User: The target is an anti-sigma factor antagonist.

Target sequence: MSEQGVAGPHVPVGSHLANGWTVVRADDEIDIAFAPLVRAEVARRLADGHRHFVLDLCDTPFLDSMGLGMIVAVTKRIRNHDGSLRIACSDQRLLHVFALGGLGTVYSFHDSVEQAVAQPPGTEGLAGWPRVRA

Starting minibinder: HPSREERFRRSLIRMLERLIESLKRYLRANGVDVDRPPQDVSEEEVAEGVDNADSEAGMVRLMAMFLWRARKALRELKA

Backbone model:
């Protein structure tokens, strides 16, 4: 399996397909060391033609400024490819942080990956976040 | 023994404190005086900053807004 990481304390960021979604998992704190790995995985899948992503934060205990910047950057890149992005996250503390930045109403937030991918992606690529202000 | 609500509040406080320190480091590295409140940040400026996050200036403004709002939230939680 090409997406399995090497054994050790730092597991590489991976992704898999589920019901038409590309699920990118982040299972550690997303900081200066980890955020670039998530960005690179998204970039790789975009280059392969993937357009519809779920960012799986269900096992992410913390986001620092680099993690927040990463989320905004991957959102913009996916949108520039006419894609869509959903977030799997049930941690109310992280959801509060998203709300502080005005991000709480922009994404579809789902309690689990299973819920996030329950419906296959639609045709609403441009209808995703970030939203153009009126 | 603290209630579930109290444990959540304490946990959120710790998370915001970590986030604030990270935001300060980022902003200082980008020449921002973090001891001066970002008094010009509106909801419209937040949305614009997210839309222009590919620019360094846009990202800096967004992180400054995060810092200001995180500080406000922390004060309210500790009150």
């Amino acid at each position: 399996m090409s997406e399995q990481g090497v054994a050790g304390p730092h597991v590489p960021v991976g992704s898999h397909l589920a019901n038409g979604w590309t699920v990118v998992r982040a299972d550690d704190e997303i900081d200066i060391a980890f955020a670039p790995l998530v960005r690179a995985e998204v970039a790789r899948r975009l280059a392969d033609g993937h357009r519809h992503f779920v960012l799986d934060l269900c096992d992410t205990p913390f986001l620092d400024s680099m993690g927040l910047g990463m989320i905004v950057a991957v959102t913009k890149r996916i949108r520039n490819h006419d894609g869509s992005l959903r977030i799997a996250c049930s941690d109310q503390r992280l959801l509060h942080v998203f709300a502080l930045g005005g991000l709480g109403t922009v994404y579809s937030f789902h309690d689990s990956v299973e819920q996030a991918v329950a419906q296959p992606p639609g045709t609403e690529g441009l209808a995703g976040w970030p939203r153009v202000r009126a | 023994h603290p209630s579930r609500e109290e444990r959540f509040r304490r946990s959120l406080i710790r998370m915001l404190e970590r986030l604030i320190e990270s935001l300060k480091r980022y902003l200082r590295a980008n020449g921002v005086d973090v001891d001066r409140p970002p008094q010009d940040v509106s909801e419209e400026e937040v949305a614009e900053g997210v839309d222009n996050a590919d620019s360094e200036a846009g990202m800096v403004r967004l992180m400054a807004m995060f810092l200001w709002r995180a500080r406000k939230a922390l004060r309210e939680l500790k009150a």

Reply: The structures and effects that follow come from a structural model, so they are plausible predictions that no measurement has verified.

User: What happens if binder Ser22 goes to Lys and Asp51 to Tyr?

Reply: Computed binding goes down sharply, so the starting sequence remains the working design. Ser22, in the first helix, hydrogen-bonds to the side chain and backbone of target Ser65. Lysine loses those bonds and lies against target Phe62 and Asp64. Tyr51, in the second helix, keeps the backbone bond to target Lys76 and reaches Pro130, Val132 and Arg133. Losing the serine's bonds is the likelier cause, though neither mutation is tested alone.

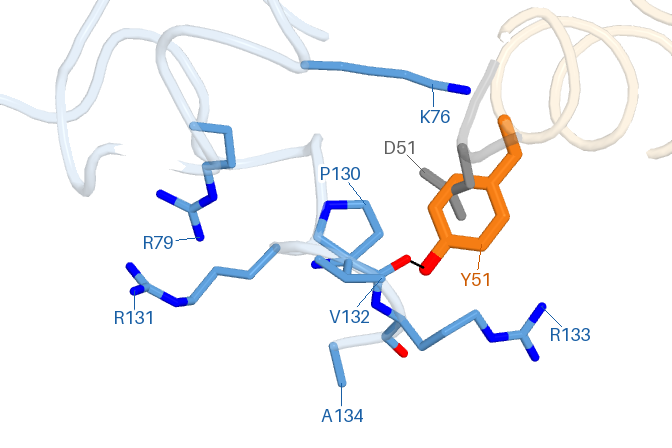
Asp51 to Tyr near target Lys76, Pro130, Val132 and Arg133, with the old side chain gray, the new one orange and target residues blue. Here and below, any dashes link polar atoms that lie close in one sampled model; only those that persist from model to model count as bonds in the text.

User: What about Leu19 to Ile with Arg69 to Lys?

Reply: The pair is expected to hurt and is dropped. Ile19 still touches target Phe62 and Val97 but leaves Asp64. In the third helix, lysine keeps the positive charge and rests on target Leu100, Gly101 and Gly102, yet lacks arginine's hydrogen bond to the Leu100 backbone. Either loss could matter.

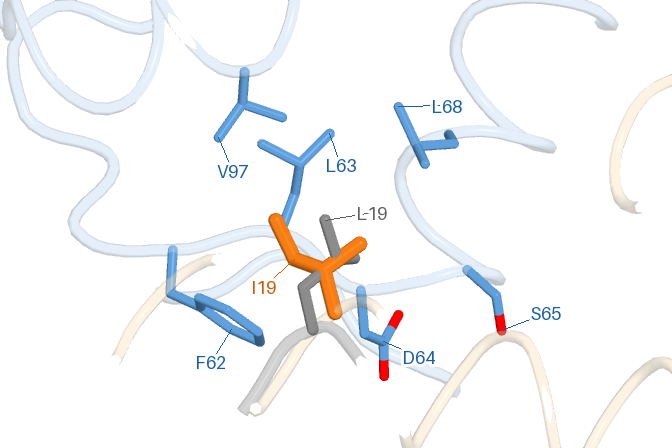
Leu19 to Ile, with target Phe62, Asp64 and Val97.

User: And Val60 to Thr with Glu76 to Arg?

Reply: Predicted binding is essentially unchanged, and the working design stays. Neither of these third-helix positions has a lasting target contact before or after, which probably explains why even a charge reversal passes unnoticed.

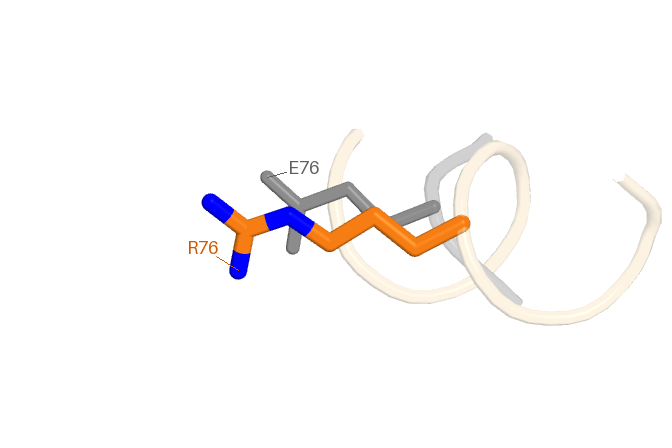
Binder Glu76 to Arg, with no target residue close enough to draw.

User: How does Arg36 to Ala with Phe66 to Ile fare?

Reply: The predicted effect is positive, and this variant becomes the working design. Loop position 36 stays clear of the target. Phe66 touches target Leu68, Val97, Leu100, Gly101 and Leu103, whereas isoleucine keeps only Leu68. Elsewhere, binder Phe8, Met15 and Val46 pick up target His96, Val97 and Leu103 respectively, while Leu19 loses Val97. A smaller hydrophobic side chain may let the helices settle differently, but the credit belongs to the pair.

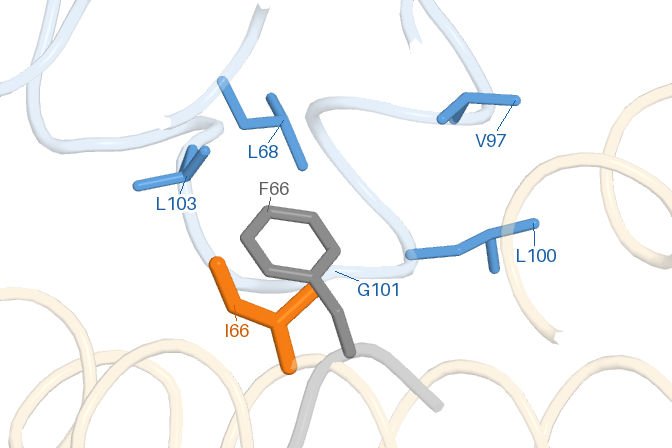
Phe66 to Ile, with target Leu68, Val97, Leu100, Gly101 and Leu103.

User: What does Ser11 to Asn with Glu43 to Arg do?

Reply: It has a large negative predicted effect and is discarded. Ser11, in the first helix, hydrogen-bonds to target Arg93, which asparagine only grazes. Glu43, in the second, brushes target Ala99, Gly102 and Thr105, and arginine loses even that. The missing hydrogen bond is a plausible cause, though the charge reversal may contribute.

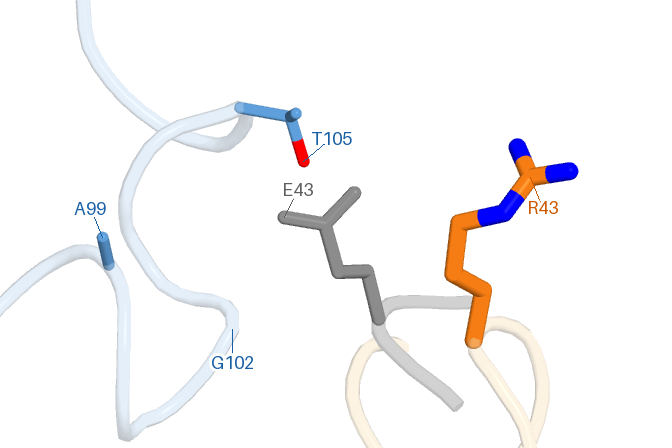
Glu43 to Arg, with target Ala99, Gly102 and Thr105.

User: Suppose Leu16 goes to Val and Tyr26 to Phe?

Reply: Computed binding holds about level, so neither is adopted. Leu16 rests on target Val97, while the shorter valine only skims Val97 and Leu100. Either aromatic ring at 26 just brushes target Ser65. These first-helix contacts appear to contribute little.

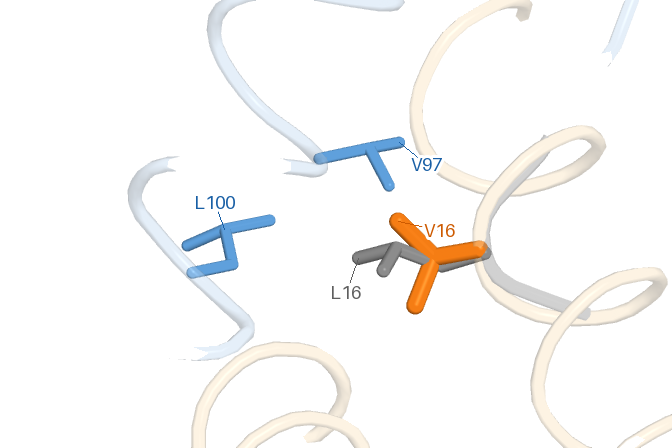
Leu16 to Val, with target Val97 and Leu100.

User: And Leu16 to Phe by itself?

Reply: This is expected to make little difference, and leucine stays. The ring keeps target Val97 and adds Leu100, but covering more hydrophobic surface here brings no evident reward.

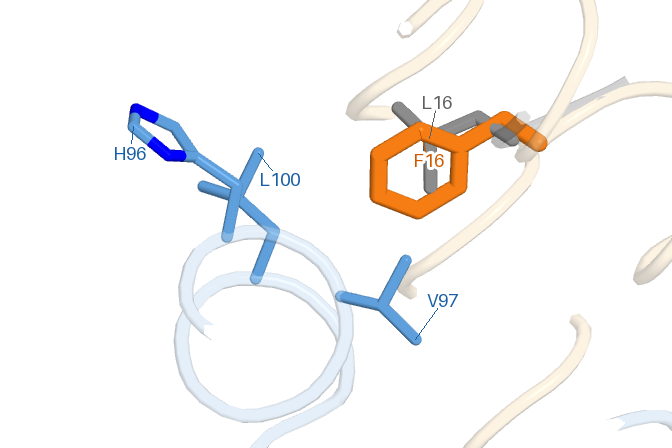
Leu16 to Phe, with target His96, Val97 and Leu100.

User: What about Leu23 to Met with Arg69 to Thr?

Reply: Computed binding goes down, and the variant is set aside. Methionine lies against target Ser65 just as leucine does. The short threonine keeps target Gly101 but loses Gly102 and the hydrogen bond to the Leu100 backbone, making position 69 the stronger suspect.

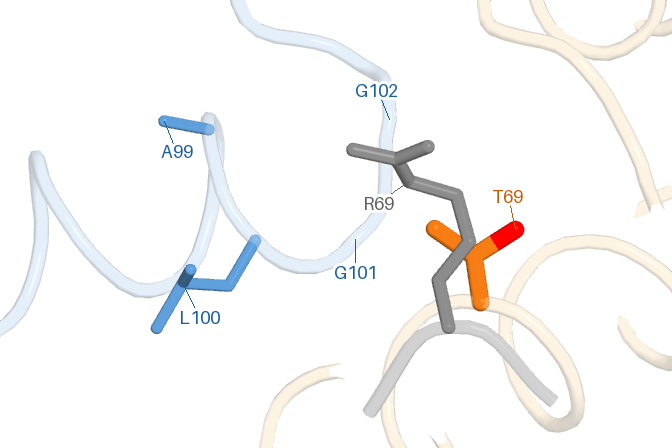
Arg69 to Thr, with target Leu100, Gly101 and Gly102.

User: How does Val46 to Ile do?

Reply: The predicted effect is neutral, so valine remains. Both side chains sit against target Gly102 and Leu103, and the extra carbon seems to fit without adding anything useful.

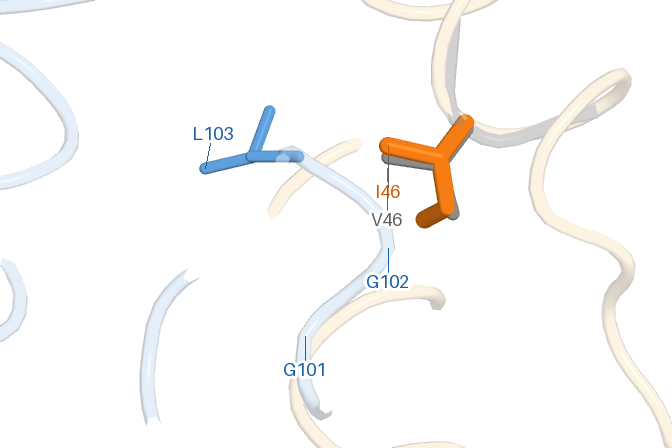
Val46 to Ile, with target Gly101, Gly102 and Leu103.

User: And Phe8 to Leu?

Reply: Computed binding hardly moves, and the working design keeps Phe8. The ring, early in the first helix, lies on target Gln92, Arg93 and His96, while leucine holds no lasting contact. That patch therefore looks dispensable.

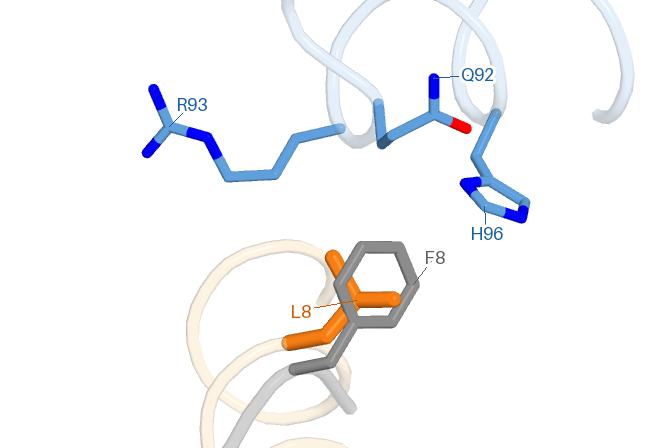
Phe8 to Leu, with target Gln92, Arg93 and His96.

User: What happens with Arg69 to Ala alone?

Reply: It is expected to hurt, so arginine stays. Alanine touches target Leu100 but cannot hydrogen-bond to its backbone, and it loses Gly101 and Gly102. This mutation isolates position 69, and suggests that arginine's reach and hydrogen-bonding tip suit the exposed backbone at the end of the target's helix.

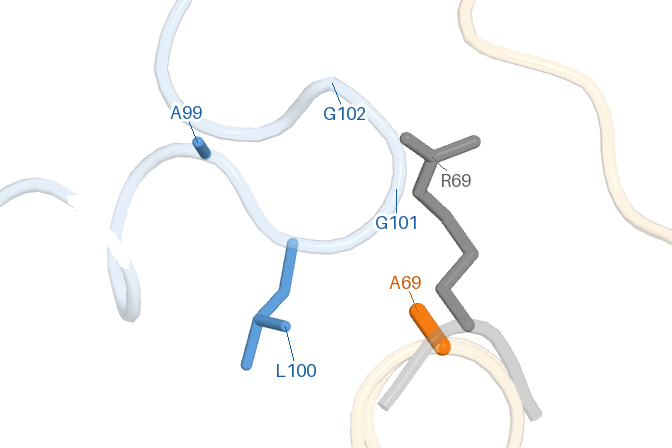
Arg69 to Ala, with target Leu100, Gly101 and Gly102.

User: What about Glu43 to Pro with Arg69 to Gln?

Reply: The predicted effect is negative, and both are dropped. Glutamine can donate hydrogen bonds, but here it only rests on target Gly101, so the bond to Leu100 is again missing. Pro43 grazes target Gly102 and could also disturb the binder's second helix.

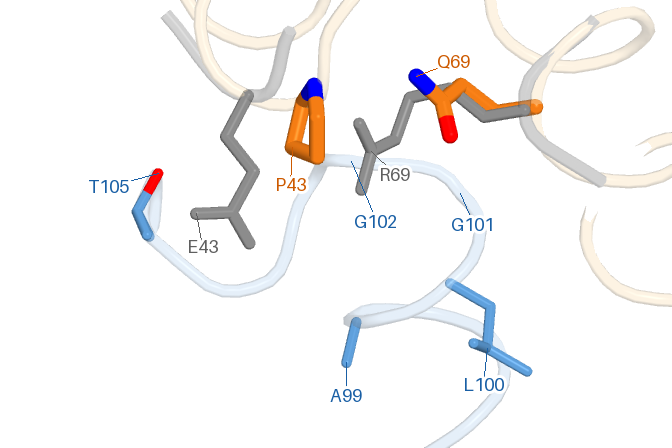
Arg69 to Gln and Glu43 to Pro, with target Leu100, Gly101, Gly102 and Thr105.

User: And Glu43 to Ala with Val46 to Ile?

Reply: Predicted binding stays much the same, as does the working design. Ala43 brushes target Gly102 and Thr105, and Ile46 retains Gly102 and Leu103. Since Val46 to Ile is neutral alone, the negative charge at 43 appears unnecessary.

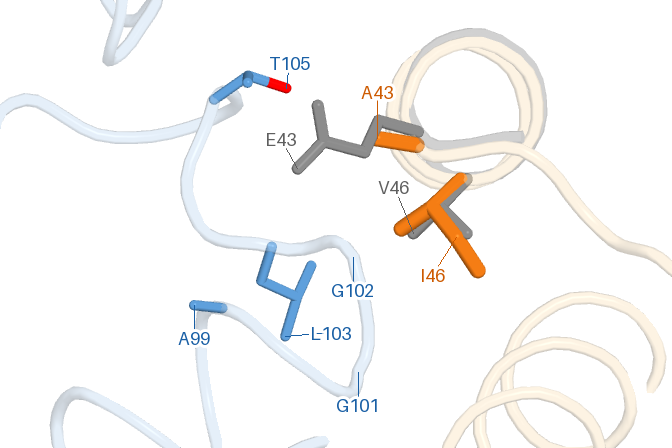
Val46 to Ile and Glu43 to Ala, with target Gly102, Leu103 and Thr105.

User: What does Leu74 to Val do?

Reply: Computed binding goes up, and the mutation joins the working design. Neither side chain at this third-helix position has a lasting target contact. Elsewhere, binder Leu19 regains target Val97 as Met15 loses it, and Val46 and Val50 shift toward target Gly101 and Gly102. The effect may act through the binder's own packing, but the contacts don't explain it.

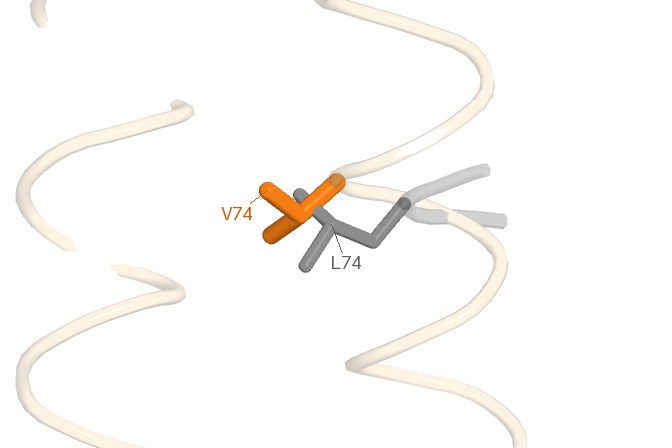
Leu74 to Val, with no target residue close enough to draw.

User: How about Glu43 to Lys with Val50 to Ile?

Reply: Together they are expected to hurt and are not kept. Lys43 loses a faint contact with target Thr105. Ile50 keeps target Leu103 and reaches Trp129, but gives up Gly102 and the backbone hydrogen bond to Lys76. The added bulk may displace the second helix, or the positive charge may be unfavorable.

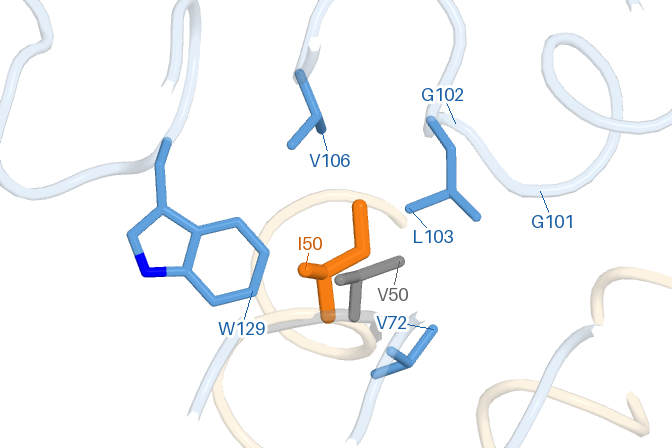
Val50 to Ile, with target Gly102, Leu103 and Trp129.

User: And Asn52 to Gly with Ala70 to Leu?

Reply: The pair is expected to help and enters the working design. Position 52 only grazes target Lys76 either way. Ala70 scarcely reaches target Leu100, whereas leucine settles against Leu100 and Gly101. Binder Met15 and Leu16 also gain target Val97, while Leu19 loses it. Better hydrophobic coverage is a reasonable explanation, though the glycine's share is unknown.

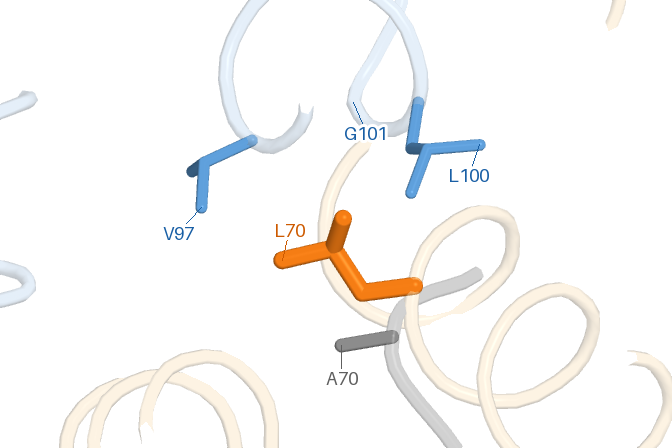
Ala70 to Leu, with target Val97, Leu100 and Gly101.

User: Which design is best overall?

Reply: That latest variant, which carries Arg36 to Ala, Asn52 to Gly, Phe66 to Ile, Ala70 to Leu and Leu74 to Val. Its predicted binding is far better than the starting design's, and its interface is modelled with confidence.

Final sequence: HPSREERFRRSLIRMLERLIESLKRYLRANGVDVDAPPQDVSEEEVAEGVDGADSEAGMVRLMAMILWRLRKAVRELKA

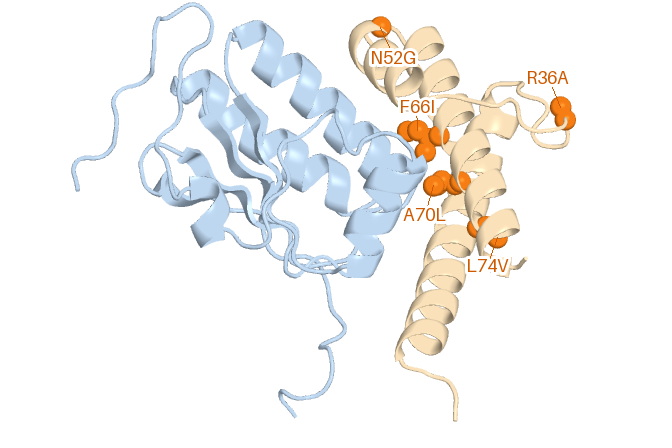
The final complex, with the target pale blue, the binder pale orange and side chains that differ from the start as orange spheres.

User: What does this target want from a binder?

Reply: The predictions favor hydrophobic packing held in place by specific hydrogen bonds. Binder Met15 and Leu19 cover target Phe62, Met59 and Leu62 meet Val72, Met63 and Ile66 meet Leu68, and Leu70 covers Leu100 and Gly101. Ile66 and Leu70 each arrive with a partner mutation, so their individual value is inferred.

The clearest polar preference is Arg69, bonded to the backbone of target Leu100, since every variant replacing it lowers computed binding. Small hydroxyl side chains also appear favored at 11 and 22, facing target Arg93 and Ser65, although that evidence comes from paired mutations. Binder Arg18, Asp51 and Asp54 form modelled salt bridges with target Glu29, Arg79 and Lys76 respectively.

Positions 8, 16 and 46 tolerate the hydrophobic swaps tried, and valine is favored over leucine at 74, away from the target. The predictions argue against replacing Arg69 or those serines and, more tentatively, against extra bulk at 50 or a positive charge or proline at 43.